# Fitting a nanobody to a DUF3850 domain

How does a binder cover greasy side chains when charges of both signs lie among them? That is the problem posed by this site on a DUF3850 domain-containing protein from Gammaproteobacteria. Burying nonpolar surface is generally favorable, but a charge stripped of water needs a partner.

The target sequence: MKKHELKIDSILYKAVRTGVKTAEIRKDDRNYQVGDILIFSPVDNLTQKSVSPDFCCREVTHKLDGGQYGIEKGYCLLSMKNI

The starting nanobody (VHH): QVQLVESGGGLVQAGGSLRLSCAVSGRTFNVVVLGWFRQAPGKEREFVAGITTIKGTSYVADSAKGRFTISRDNAKNSVYLQMDSLKPEDTALYYCAARSIRGSPSDDLAKSYDYWGQGTQVTVSS

All structures and binding effects here are computed, and none has been tested by experiment. Residues are numbered sequentially along each chain, without an antibody numbering scheme. Each mutant is made from, and compared with, the template: the best design so far.

## CDR3 and the contacts around target F55 and P53

For binding to the target, is P105G an upgrade or a downgrade? A large predicted downgrade. Binder P105, in CDR3, rests against target R17 and C56, and with glycine the model finds no convincing complex. Glycine offers no side chain and frees the backbone, so both packing and loop shape may suffer.

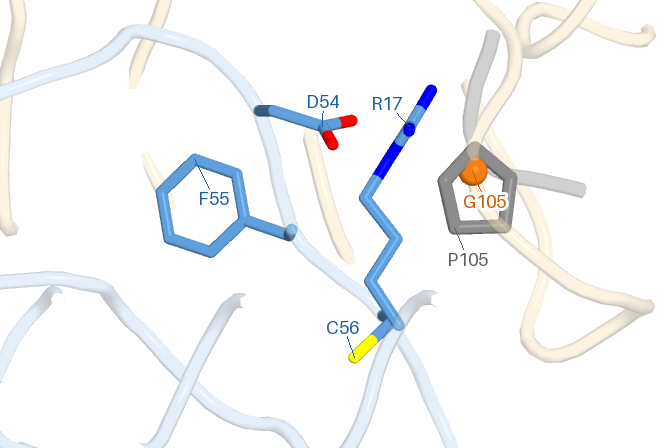
P105G beside target R17, F55 and C56, with the old side chain gray, the new residue orange and target residues blue. In every panel, a dashed line is a polar contact in that particular model; the discussion ignores those that don't recur across predictions.

Relative to the template, is the T52H mutant a tighter or a looser binder? Far looser, by prediction. Binder T52, in CDR2, hydrogen-bonds to target E5 and touches both E5 and F55. The mutant cannot be placed reliably, perhaps because a ring is too bulky for the space threonine fills.

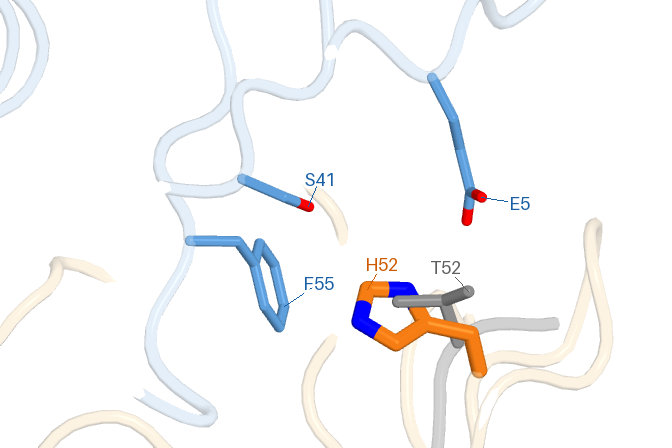
T52H with target E5, S41 and F55.

Do V33N and Y59T together leave binding intact? No, they are predicted to impair it severely. Binder V33, in CDR1, meets target F55, while Y59, in CDR2, lies along target V51, S52 and P53. The mutant's docking is uncertain. Added polarity at 33, the missing ring at 59, or both could be responsible.

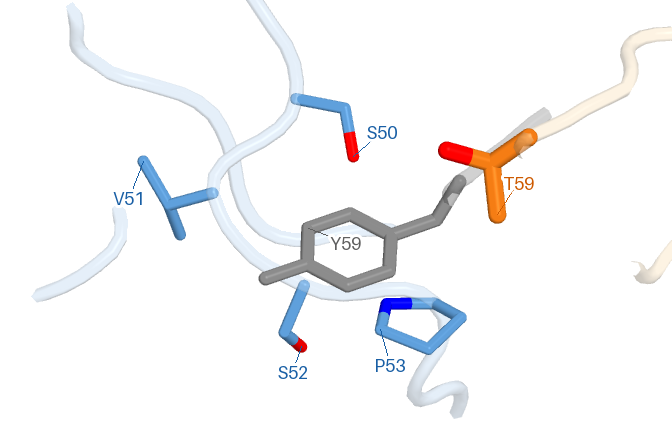
Y59T with the target loop from S50 to P53.

Is Y59G alone an upgrade or a downgrade? A steep downgrade in the model, with no dependable bound arrangement. This edit isolates the binder's tyrosine and suggests that its broad ring, spread over target V51 through P53, is an important support.

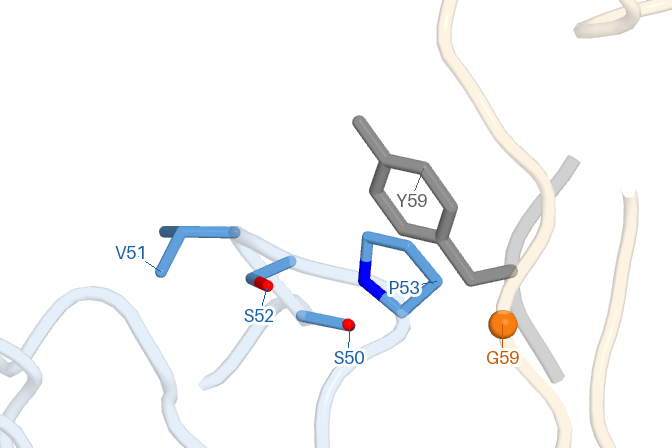
Y59G with target S50, V51, S52 and P53.

## CDR2 beside target E5 and R30

Does K55R with P105S make a tighter or a looser binder? Looser, according to the prediction. Binder K55 hydrogen-bonds with target E5 through backbone atoms but sits near the like-charged target R30. Arginine keeps that positive charge, while serine removes the proline ring that meets target R17 and C56. No clear complex emerges, and neither edit can be blamed alone.

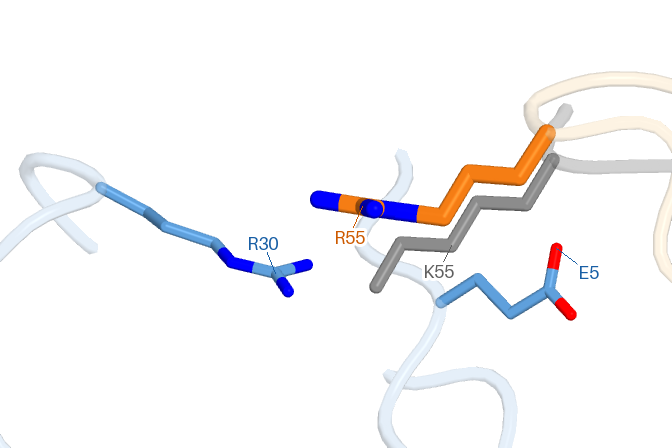
K55R with target E5 and R30.

Does K55E leave binding intact? Yes, and it improves predicted binding, so this mutant becomes the template. Binder E55 keeps a backbone hydrogen bond and packing with target E5 and forms a salt bridge with target R30. Turning repulsion into attraction apparently outweighs the new like charge beside E5 and the lost contact between binder L109 and target D54.

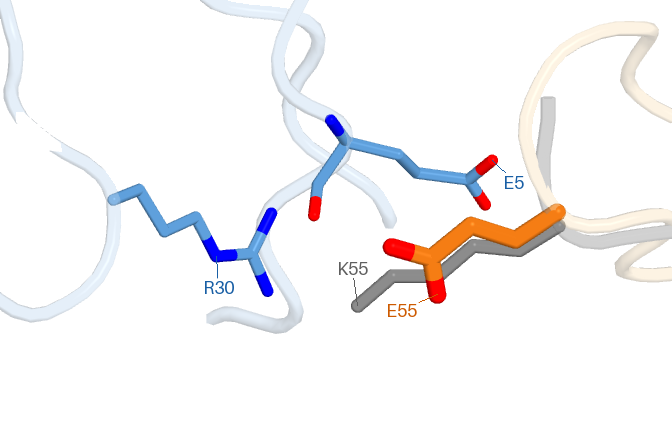
K55E with target E5 and R30.

## Across the target's strands and neighboring loop

Is I101L an upgrade or a downgrade? A major computed downgrade. Binder I101, in CDR3, presses against I37 on a target strand, and the leucine mutant has no trustworthy placement. Both side chains are equally large and nonpolar, so the position of the branch probably matters.

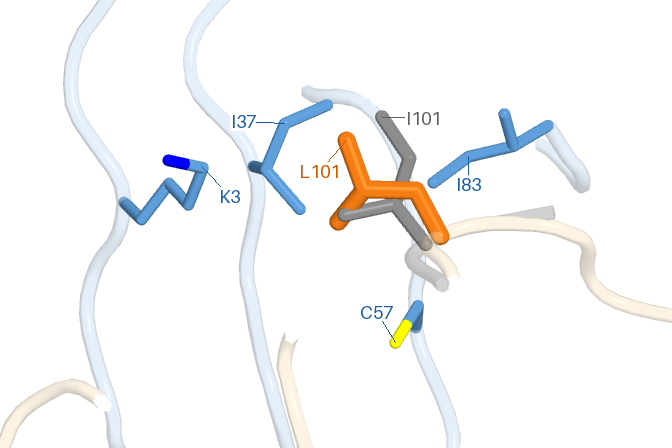
I101L with target I37, C57 and I83.

Is the mutant carrying Y59L and R99Y tighter or looser? It is expected to be much looser. Binder Y59 covers target S50 through P53, while R99, in CDR3, forms a salt bridge with target D54, touches F55 and hydrogen-bonds to its backbone. The mutant's binding mode is unresolved, and the effects of the edits cannot be separated.

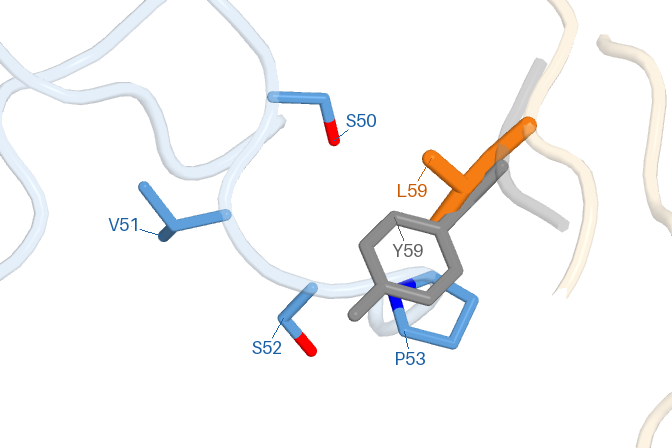
Y59L with target S50 through P53.

Do T52Y and I101Y leave binding intact? No, modeled binding deteriorates sharply. Large rings replace the binder's threonine beside target E5 and F55 and its isoleucine against target I37, and no reliable complex results. Crowding at either position is plausible, and each has already proved sensitive alone.

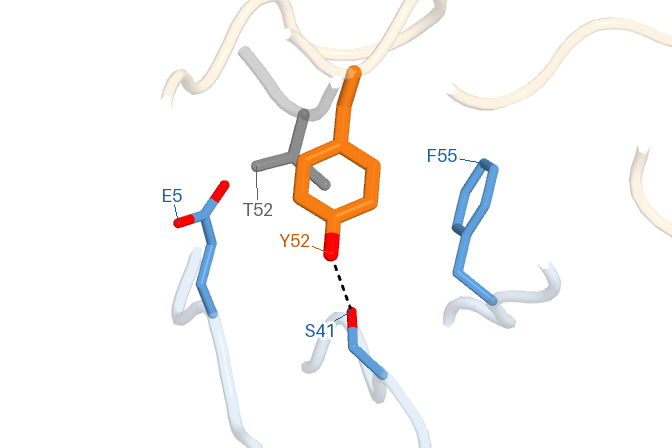
T52Y with target E5, S41 and F55.

Is I54L an upgrade or a downgrade? Neither; it is a predicted sideways move, and the template stays. Binder I54, in CDR2, lies against target K3 and E5. Leucine keeps these contacts and also reaches target H4, to no evident benefit. The same swap can thus be harmless here and costly at 101.

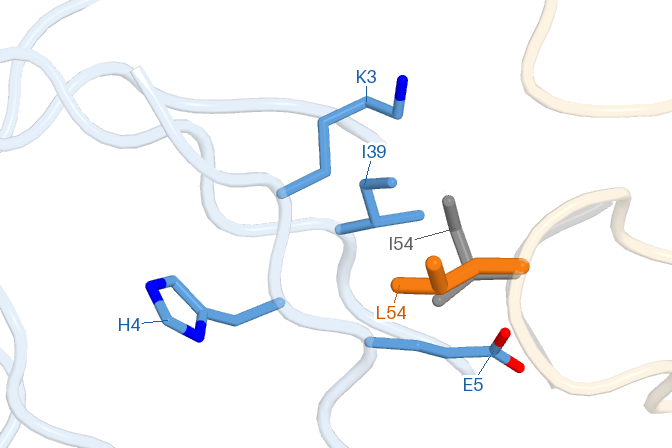
I54L with target K3, H4 and E5.

Is the Y59D mutant a tighter or a looser binder? Much looser in the calculation. A short acid replaces the binder's ring along target S50 through P53, leaving the docking in doubt. Aspartate likely covers too little of this loop and is costly to remove from water.

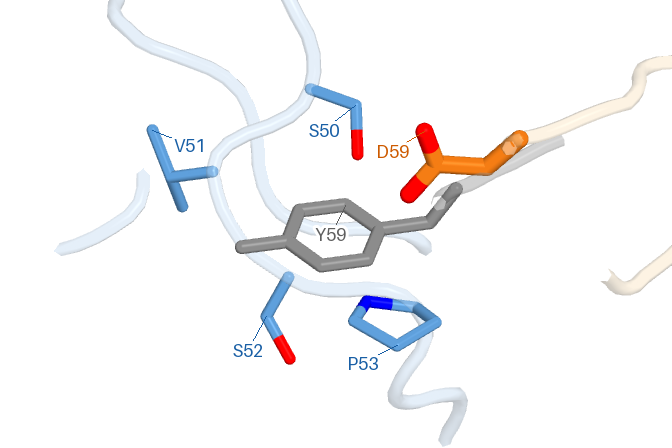
Y59D with target S50 through P53.

Does V33D leave binding intact? No, predicted binding is badly impaired. Binder V33 sits against target F55, and with aspartate the nanobody finds no settled position. A phenyl ring offers little compensation for burying a negative charge, which may explain the loss.

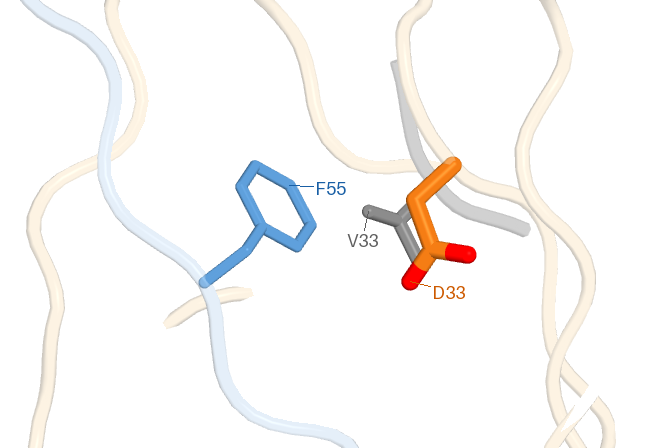
V33D with target F55.

## CDR3 by target R17 and R58, and CDR1 by the N-terminus

Are I54L and P105E together an upgrade or a downgrade? A predicted upgrade, and both enter the template. Binder L54 again touches target K3, H4 and E5. Binder E105 stays against target R17, gives up C56 and forms a salt bridge with target R58, while binder D107 loses its bridge to R17. Since I54L alone is neutral, the glutamate probably supplies the gain.

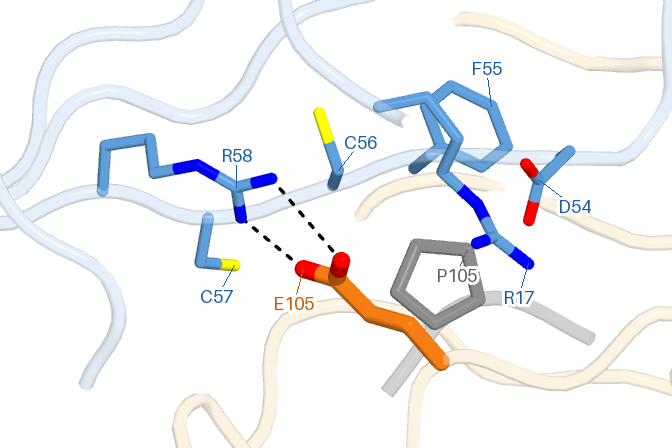
P105E with target R17, C56 and R58.

Is the D107L mutant tighter or looser? Neither; predicted affinity roughly matches the template, which is retained. Aspartate and leucine at binder position 107 both merely graze target R17, suggesting that this side chain now contributes little. Binder E105 gains a backbone hydrogen bond to R17 without shifting the outcome.

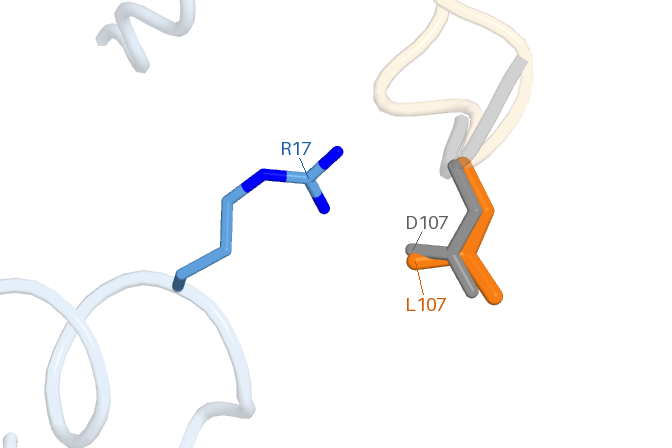
D107L with target R17.

Does E105D leave binding intact? No, computed binding is far worse. Yet binder D105 still touches target R17 and bridges to R58, and binder D107 regains its salt bridge with R17. The contacts do not explain this result, though the shorter side chain might strain the loop.

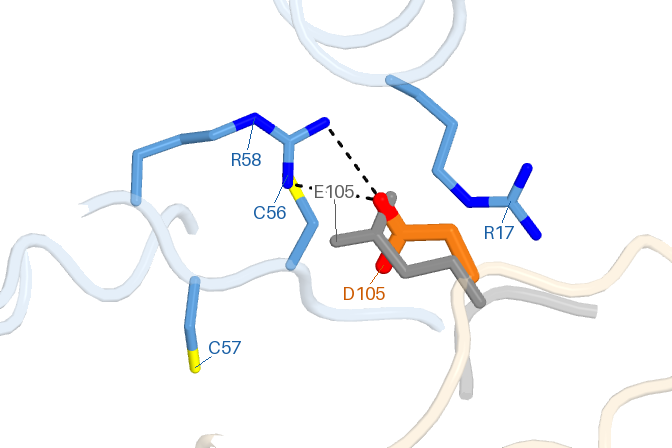
E105D with target R17, C56, C57 and R58.

Is F29H with S106G an upgrade or a downgrade? Neither, by prediction, and the edits are not kept. Binder H29, in CDR1, loses phenylalanine's contact with target M1 but retains the backbone hydrogen bond to K3. Binder G106 likewise retains its backbone bond to target R17. Meanwhile binder E105 gains contact with target C56 and backbone-mediated hydrogen bonds with R17 and C57, so gains may offset losses.

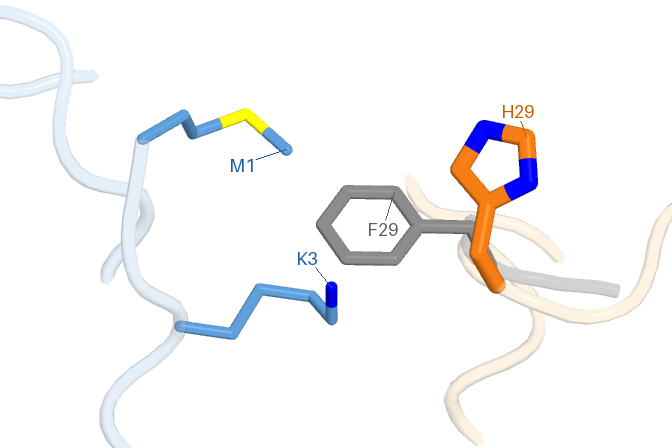
F29H with target M1 and K3.

Is the D108F mutant a tighter or a looser binder? Neither; modeled affinity is about the same, and the template stands. Neither residue at this CDR3 position makes lasting contact with the target, which probably explains why so drastic a chemical change matters so little.

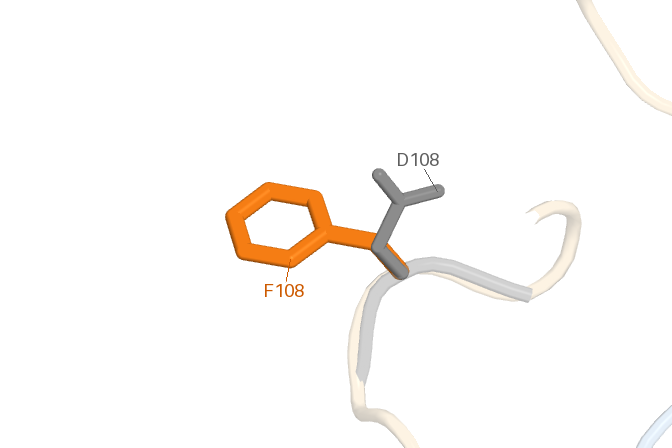
D108F, with no target residue near enough to draw.

Does E105G leave binding intact? No, it is expected to weaken binding greatly. The binder gives up the side chain that meets target R17 and pairs with R58, and no credible complex is found. Glycine fares poorly here whether it replaces proline or glutamate, consistent with lost contact or excess flexibility.

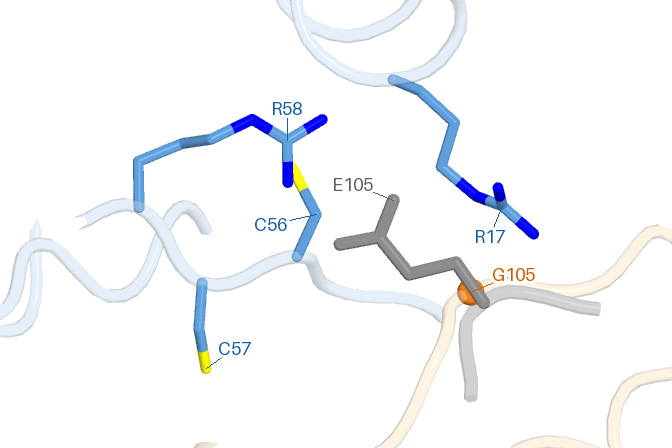
E105G with target R17, C56, C57 and R58.

## The base of CDR3 beside target D54 and F55

Is R99A an upgrade or a downgrade? An upgrade in the model, and it becomes the template. The binder surrenders a salt bridge to target D54 and a hydrogen bond to the backbone of F55. Now binder A99 and Y113 lie against F55 while binder T52 loses touch with it, and binder E105 meets target C56. Removing the long arginine may allow better packing around the ring, worth more than the polar contacts lost.

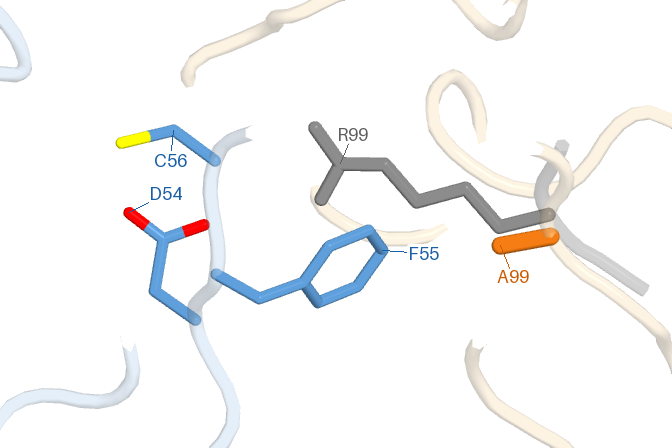
R99A with target D54, F55 and C56.

## The interface as a whole

The best design overall carries I54L, K55E, R99A and P105E. It is predicted to bind far better than the starting nanobody, and its interface is modeled with confidence.

Its sequence: QVQLVESGGGLVQAGGSLRLSCAVSGRTFNVVVLGWFRQAPGKEREFVAGITTLEGTSYVADSAKGRFTISRDNAKNSVYLQMDSLKPEDTALYYCAAASIRGSESDDLAKSYDYWGQGTQVTVSS

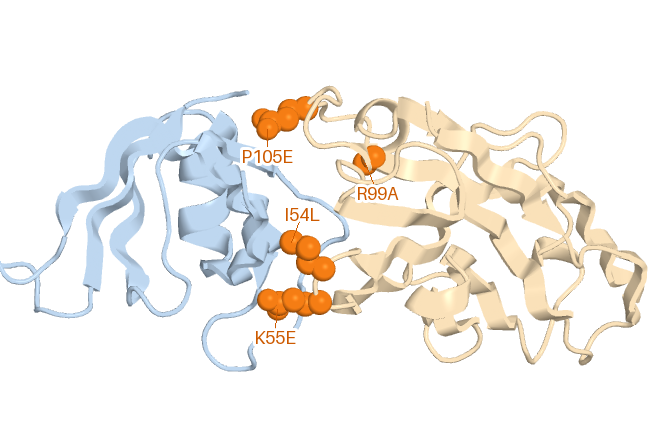
The final complex, with the target pale blue, the binder pale orange and side chains that differ from the start as orange spheres.

What does this target want from a binder? The predictions favor closely fitted packing: binder V33, A99 and Y113 around target F55, isoleucine at 101 against target I37, and tyrosine at 59 along target S50 through P53. A small threonine at 52 supplies a hydrogen bond to target E5, while either isoleucine or leucine serves at 54.

Around that packing, the predictions favor glutamates facing the target's arginines, with binder E55 pairing with R30 and binder E105 with R17 and R58. Binder positions 29, 106, 107 and 108 tolerate the edits tried. The models argue against an acid at 33, a ring at 52, a small residue at 59, leucine at 101, and glycine or aspartate at 105. At these last two positions, matching the greasiness or the charge appears insufficient unless the shape fits too.